# Mutating an antibody Fv against an SCP2 domain-containing protein

Target, an SCP2 domain-containing protein: MGLNKSKDIKEMRKFDVDLEFGQQWEKHIDEMFSGAKTCEIKTERDKWASTGNICIEIESYGKPSGLTSTEAELWVHNLVKDGELCCSLVFNTDKLRAVMEDMKPYTVMGGDHKASKMHLVNIQKLLKQVGS

Starting Fv, with VH and VL each numbered sequentially: VH: EVQLVESGGGLVQPGGSLRLSCAASGFTISDYFIHWVRQAPGKGLEWVGAIDPDAKLYNYADSVKGRFTISADTSKNTAYLQMNSLRAEDTAVYYCARDLDQTVPGIFGYWGQGTLVTVSS VL: DIQMTQSPSSLSASVGDRVTITCRASQVIDDYLAWYQQKPGKAPKLLIYAADTLQSGVPSRFSGSGSGTDFTLTISSLQPEDFATYYCQQYKYGGGTFGQGTKVEIK

Predicted structure:
Amino acid sequence: MGLNKSKDIKEMRKFDVDLEFGQQWEKHIDEMFSGAKTCEIKTERDKWASTGNICIEIESYGKPSGLTSTEAELWVHNLVKDGELCCSLVFNTDKLRAVMEDMKPYTVMGGDHKASKMHLVNIQKLLKQVGS
Amino acid sequence: EVQLVESGGGLVQPGGSLRLSCAASGFTISDYFIHWVRQAPGKGLEWVGAIDPDAKLYNYADSVKGRFTISADTSKNTAYLQMNSLRAEDTAVYYCARDLDQTVPGIFGYWGQGTLVTVSS
Amino acid sequence: DIQMTQSPSSLSASVGDRVTITCRASQVIDDYLAWYQQKPGKAPKLLIYAADTLQSGVPSRFSGSGSGTDFTLTISSLQPEDFATYYCQQYKYGGGTFGQGTKVEIK
Repeated sequence: MGLNKSKDIKEMRKFDVDLEFGQQWEKHIDEMFSGAKTCEIKTERDKWASTGNICIEIESYGKPSGLTSTEAELWVHNLVKDGELCCSLVFNTDKLRAVMEDMKPYTVMGGDHKASKMHLVNIQKLLKQVGS
Repeated sequence: EVQLVESGGGLVQPGGSLRLSCAASGFTISDYFIHWVRQAPGKGLEWVGAIDPDAKLYNYADSVKGRFTISADTSKNTAYLQMNSLRAEDTAVYYCARDLDQTVPGIFGYWGQGTLVTVSS
Repeated sequence: DIQMTQSPSSLSASVGDRVTITCRASQVIDDYLAWYQQKPGKAPKLLIYAADTLQSGVPSRFSGSGSGTDFTLTISSLQPEDFATYYCQQYKYGGGTFGQGTKVEIK
């Protein structure tokens, strides 16, 4: 990828992804690459780099959507800054859904049409919860 | 120094409209959620709503949904509360507030002085 | 809908007394609890967040405790400037919910 500036690398580190990731997630990574998987793919822009948070959609126009309704096996959350992909977070969808029920993160409205209900969730807390 | 200054309060008849302003200094308004909190005379505090101008995220209390709209003008570093279909129970001092930090919403670390809105028939 | 219930509604105490104010949430809010002080004609002032973390500039006689649903604000030695109304606030759900307030009067 074209993300080799020291500033971009430093901002990814502010993100402080729990590096137990390599050991605890090795089996999940093997499963993802050894079989065909369906993916729900989302993109988070810019603000995650300063806040440490992402938005995960759960309803749209008062009806289940996003994480609530997806039948995809994997949830992929691309983190983009200044038009460049910094990294991708890949979750087992069922595990992510279960973790969200436990965390009960802050809820906001938003989206391009201002009709989406979303969880605003801290990335570091999410990754620690998923990896525990 | 973080400062928030509300203006635009006054006397208005039921069914009327009023727009409040929250001028911010010492920080960039688009970096934080900006909240409105009100307090009826002799009563406790009630959260009204919030906006994150940059991410276009928002939420409102049920008591004001459909009647109140929060907006921001980032070029003026100012948030607004547009209040429509005003009722007597909307009589209160209205404060704007900023979160303590960018990560955890809802801890009101900074407050303006408040502006009084009186809705009187 | 989450309810925040403070006790007592008001109290009178002498300078030097230990004062305790309680706050109960109708649901588990973990440590997502803040305390505010408000003097007449002034905006609220943040005292404590995360149940027990003292905000910068707040005197050490103020302390908070609790987790889950039951929380306490303690003033270890009441001073004349502590005459005020105190509010708890949960910030786990929605924009936050305040307790009804506790008025502290100095004898």

All structures and outcomes here are model predictions, not experimental measurements.

## Mutant 1

With VH A55→L + Y58→F + T103→S, predicted binding is stronger than for the starting design, and this mutant becomes the reference. VH A55 only grazes target K47, whereas the longer leucine packs against it. VH F58 loses tyrosine's hydrogen bond to the target K114 backbone but keeps the main-chain bond with M109 and the packing on M109, G110 and K114. VH S103 retains a backbone hydrogen bond to target N53 and drops the bond to T51. The added packing may outweigh the lost bonds, though no mutation is tested alone.

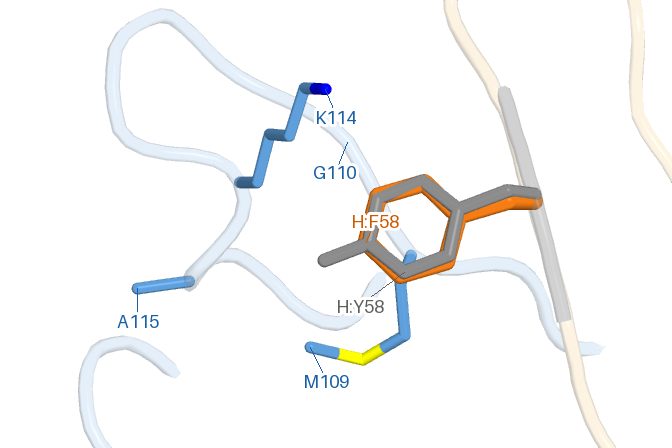
VH Y58→F, with the old side chain gray, the new one orange, and target M109, G110, K114 and A115 blue. Each close-up shows one of several predicted models, with close polar atoms joined by dashes; the text follows the consensus of the predictions, so the two can differ.

## Mutant 2

VH N59→S + P105→T is predicted to be strongly deleterious and is discarded. In the reference, VH N59 hydrogen-bonds to the backbone of target T107, in a strand, and VH P105 rests against target Y106 and L120. The mutant cannot be placed confidently on the target. Serine may be too short to reach the strand, and threonine lacks the proline ring that may hold CDR-H3 in shape.

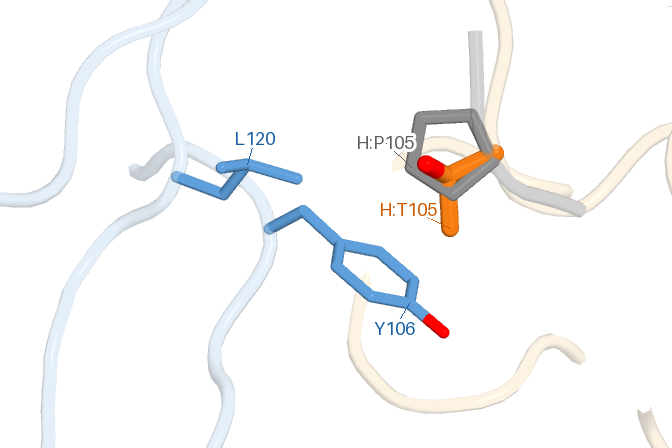
VH P105→T overlaid on the reference pose, with target Y106 and L120.

## Mutant 3

VH S30→R leaves predicted binding about the same, so the reference keeps serine. Both residues hydrogen-bond to target K47 through their own backbone. A main-chain contact can survive a change of side chain, which probably explains why this CDR-H1 position accepts a long, charged replacement without gaining from it.

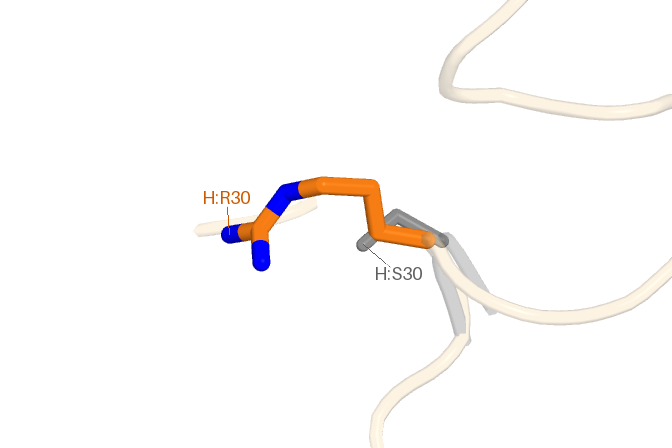
VH S30→R, with no target residue near enough to be drawn.

## Mutant 4

VH D54→E + Q102→L comes out about level in the prediction and is not carried forward. VH D54 forms a salt bridge with target R45, while the longer glutamate lies against K47 instead. VH L102 keeps glutamine's packing on target T51 and extends it to S50 in the same helix. The new packing may offset the lost salt bridge, or both positions may simply be tolerant.

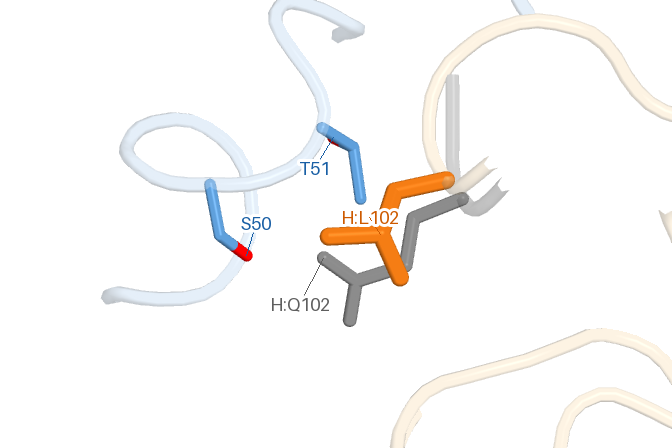
VH Q102→L beside target S50 and T51.

## Mutant 5

Predicted binding is far weaker with VH F33→E + VL Y93→Q, and the reference stands. VH F33 covers target V108 and L120, hydrophobic strand residues, while VL Y93 makes only glancing contact with target K104. No reliable pose emerges for the mutant. A carboxylate is costly to bury against nonpolar side chains, making the VH mutation the likelier cause, although the pair does not isolate it.

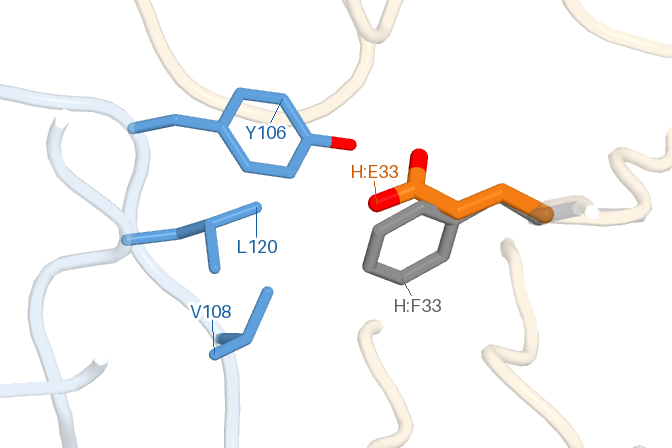
VH F33→E overlaid on the reference pose, with target Y106, V108 and L120.

## Mutant 6

VH L57→S + S103→Q comes out far behind in the prediction and is dropped. In the reference, VH L57 sits against target C55 and V108, and the VH S103 backbone bonds to target N53. The mutant's placement is too uncertain to read its contacts. Serine would remove much of the nonpolar surface facing the strands, and glutamine may crowd CDR-H3 where it approaches the target.

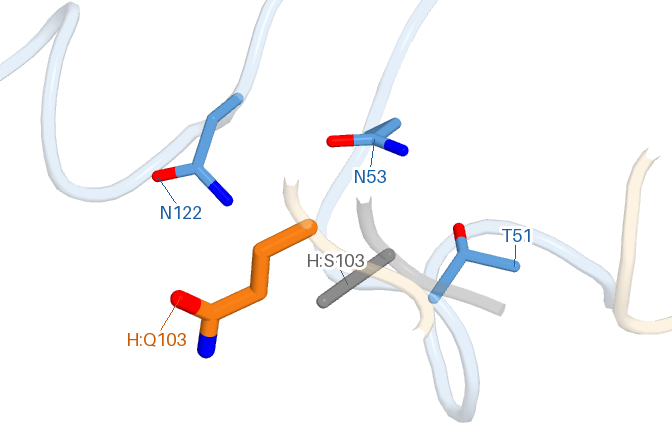
VH S103→Q with target T51, N53 and N122.

## Mutant 7

The combination VH D54→F + L55→P + L57→E is predicted to be highly deleterious, so none of it is kept. The original CDR-H2 residues supply, respectively, the salt bridge to target R45, packing on K47, and packing on C55 and V108. The model finds no convincing arrangement for the mutant. Each change is a plausible cause: phenylalanine cannot form a salt bridge, proline restricts the loop backbone, and glutamate brings charge to a hydrophobic patch.

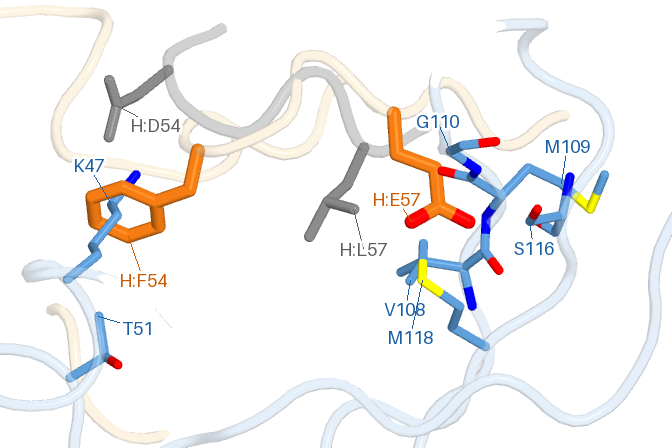
VH D54→F + L57→E overlaid on the reference pose, with target K47, T51, V108, M109, G110, S116 and M118.

## Mutant 8

For VH F33→L + F58→M + S103→R, predicted binding is much weaker, and the reference is unchanged. The mutant removes the aromatic rings that meet target V108 and L120 (from VH 33) and M109, G110 and K114 (from VH 58). It also puts a bulky cation where the VH backbone bonds to target N53. Without a dependable pose, poorer packing and crowding both remain possible explanations.

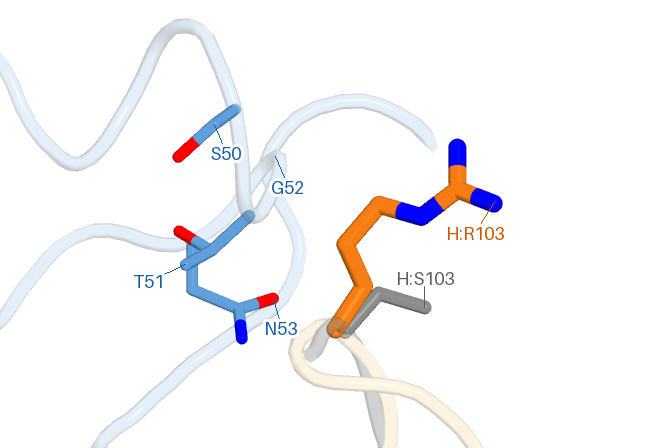
VH S103→R overlaid on the reference pose, with target S50, T51, G52 and N53.

## Mutant 9

On its own, VH F33→I falls far behind in the prediction, and phenylalanine stays. The reference ring packs against target V108 and L120, whereas the isoleucine mutant has no well-defined binding mode. Hydrophobicity alone therefore seems insufficient here, perhaps because a β-branched side chain cannot match the ring's reach and flat face. Losing VH F33 could also have contributed to the results for mutants 5 and 8.

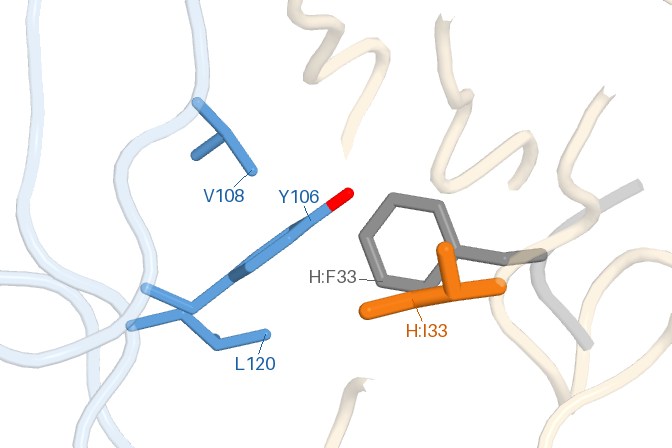
VH F33→I with target Y106, V108 and L120.

## Mutant 10

VL G96→L is predicted to be beneficial and joins the reference. Glycine has no lasting contact with the target, and leucine only brushes target Y106. Elsewhere in CDR-L3, VL K92 gains a hydrogen bond to the backbone of target M103. Since the direct contact is so light, part of the benefit may come from replacing a flexible glycine and settling the loop.

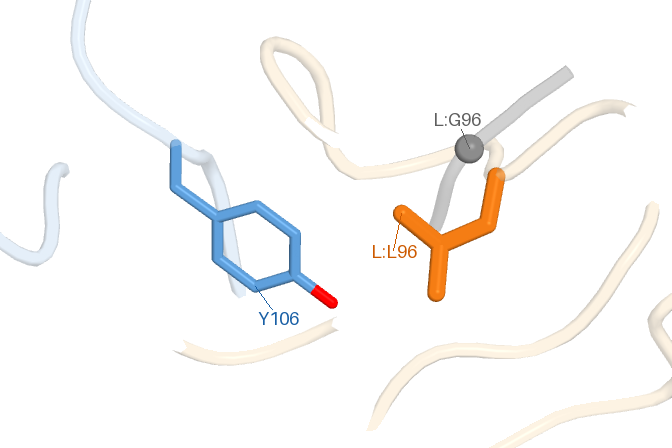
VL G96→L beside target Y106.

## Mutant 11

VL Y32→Q + K92→R is predicted to be neutral and is not adopted. VL Y32 hydrogen-bonds to target K125, but glutamine makes no persistent contact. VL R92 keeps the bond to the target M103 backbone and replaces lysine's packing on K104 with a bond to that residue's backbone. Arginine's additional donors may compensate for the missing tyrosine, or neither change may matter much.

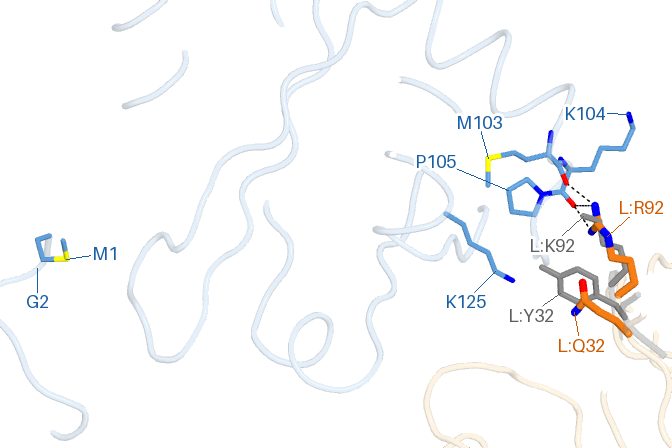
VL Y32→Q + K92→R with target M1, G2, M103, K104, P105 and K125.

## Mutant 12

VH D52→E + VL Y93→F comes out ahead in the prediction, and both mutations pass into the reference. VH E52 preserves the salt bridge to target K47, while neighbouring VH D54 goes from packing against that lysine to forming its own salt bridge with it. VL F93 lies against target K104 just as tyrosine does, so the hydroxyl appears dispensable. The longer acid may let both carboxylates engage K47, but the gain cannot be assigned to either mutation alone.

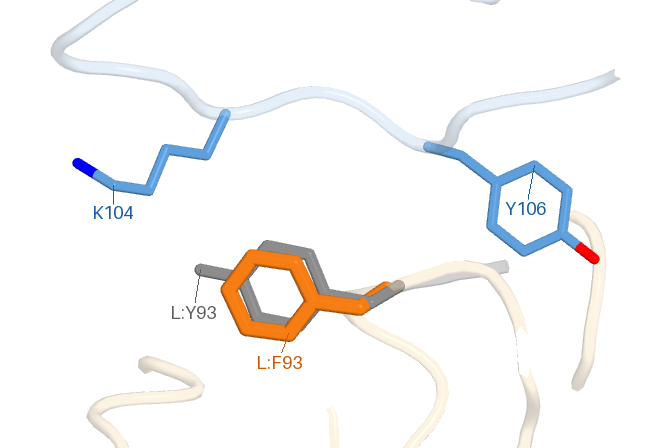
VL Y93→F with target K104 and Y106.

## Mutant 13

Predicted binding is essentially unchanged by VH D101→S + I107→Q, which is set aside. Neither CDR-H3 position touches the target consistently, before or after mutation, and that may be why both tolerate a change in chemistry. VH Q102 picks up a hydrogen bond to target S50, with no evident net benefit.

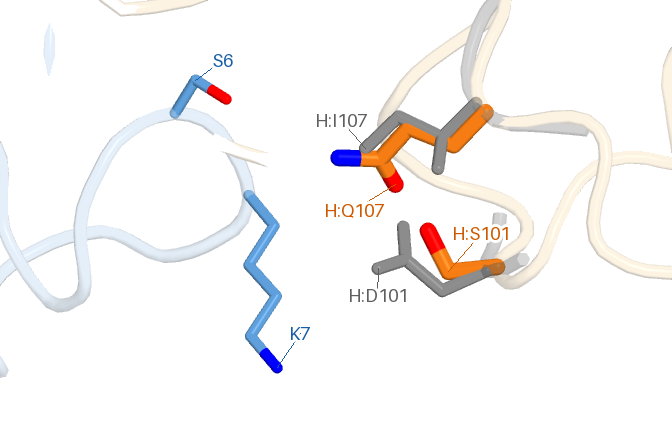
VH D101→S + I107→Q with target S6 and K7.

## Mutant 14

VH N59→V makes predicted binding far weaker, so asparagine remains. Its amide hydrogen-bonds to the backbone of target T107. Valine has no polar side-chain group and only skims target Y106 and T107, and adjacent VH F58 loses its packing on target G110. The bond probably helps align this stretch of CDR-H2 with the target strand, a reading that also fits the shorter serine in mutant 2.

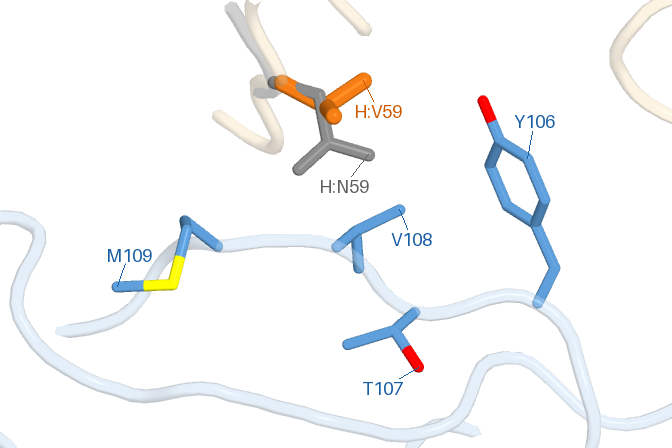
VH N59→V with target Y106, T107, V108 and M109.

## Mutant 15

VH F58→W is predicted to be deleterious and is not kept. Tryptophan maintains the main-chain hydrogen bond and packing with target M109, but loses phenylalanine's contacts with G110 and K114. The larger indole seems to fit this site less well than a six-membered ring.

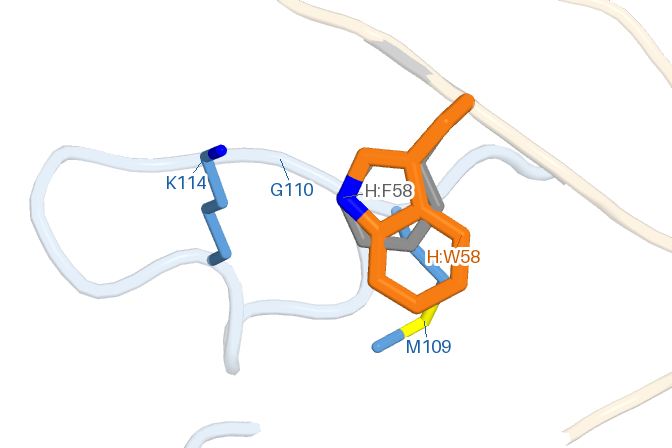
VH F58→W with target M109, G110 and K114.

## The final design and what the target wants

The best design is mutant 12, which carries VH D52→E + A55→L + Y58→F + T103→S and VL Y93→F + G96→L. Its predicted binding is far stronger than that of the starting Fv, and its interface is modelled with confidence.

Final sequence: VH: EVQLVESGGGLVQPGGSLRLSCAASGFTISDYFIHWVRQAPGKGLEWVGAIEPDLKLFNYADSVKGRFTISADTSKNTAYLQMNSLRAEDTAVYYCARDLDQSVPGIFGYWGQGTLVTVSS VL: DIQMTQSPSSLSASVGDRVTITCRASQVIDDYLAWYQQKPGKAPKLLIYAADTLQSGVPSRFSGSGSGTDFTLTISSLQPEDFATYYCQQYKFGGLTFGQGTKVEIK

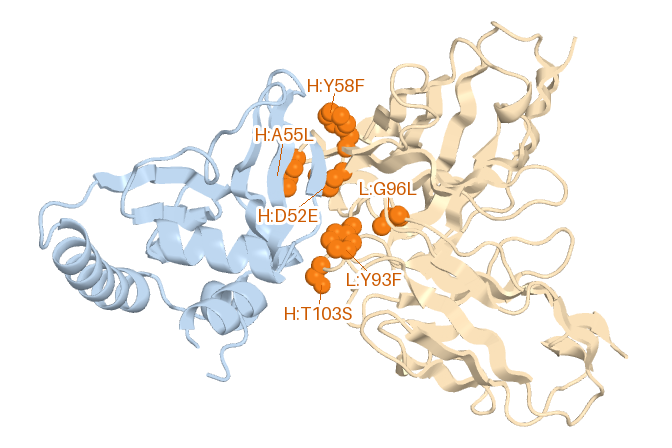
The whole final complex, with the target pale blue, the Fv pale orange, and side chains that differ from the start as orange spheres.

The predictions favor a close fit to the target's strands. Single mutants give the clearest support to VH F33 over target V108 and L120, VH N59 bonded to the T107 backbone, and VH F58 along M109, G110 and K114. Nonpolar VH L57 and P105 also cover this surface, though they are only mutated in combinations.

Around that core, the predictions favor surrounding target K47 with acids at VH 52 and 54 and leucine at VH 55. In CDR-L3, they favor VL L96 near target Y106, with an aromatic at VL 93 against K104 and a basic hydrogen-bond donor at VL 92 for the M103 backbone. VH 30, 101, 102 and 107 tolerate the replacements tried.

The changes to avoid are losing the ring at VH 33, losing the amide at VH 59, and enlarging VH 58 to tryptophan. With less certainty, because the evidence comes from combined mutations, the predictions also disfavor polar residues at VH 57 and long side chains at VH 103.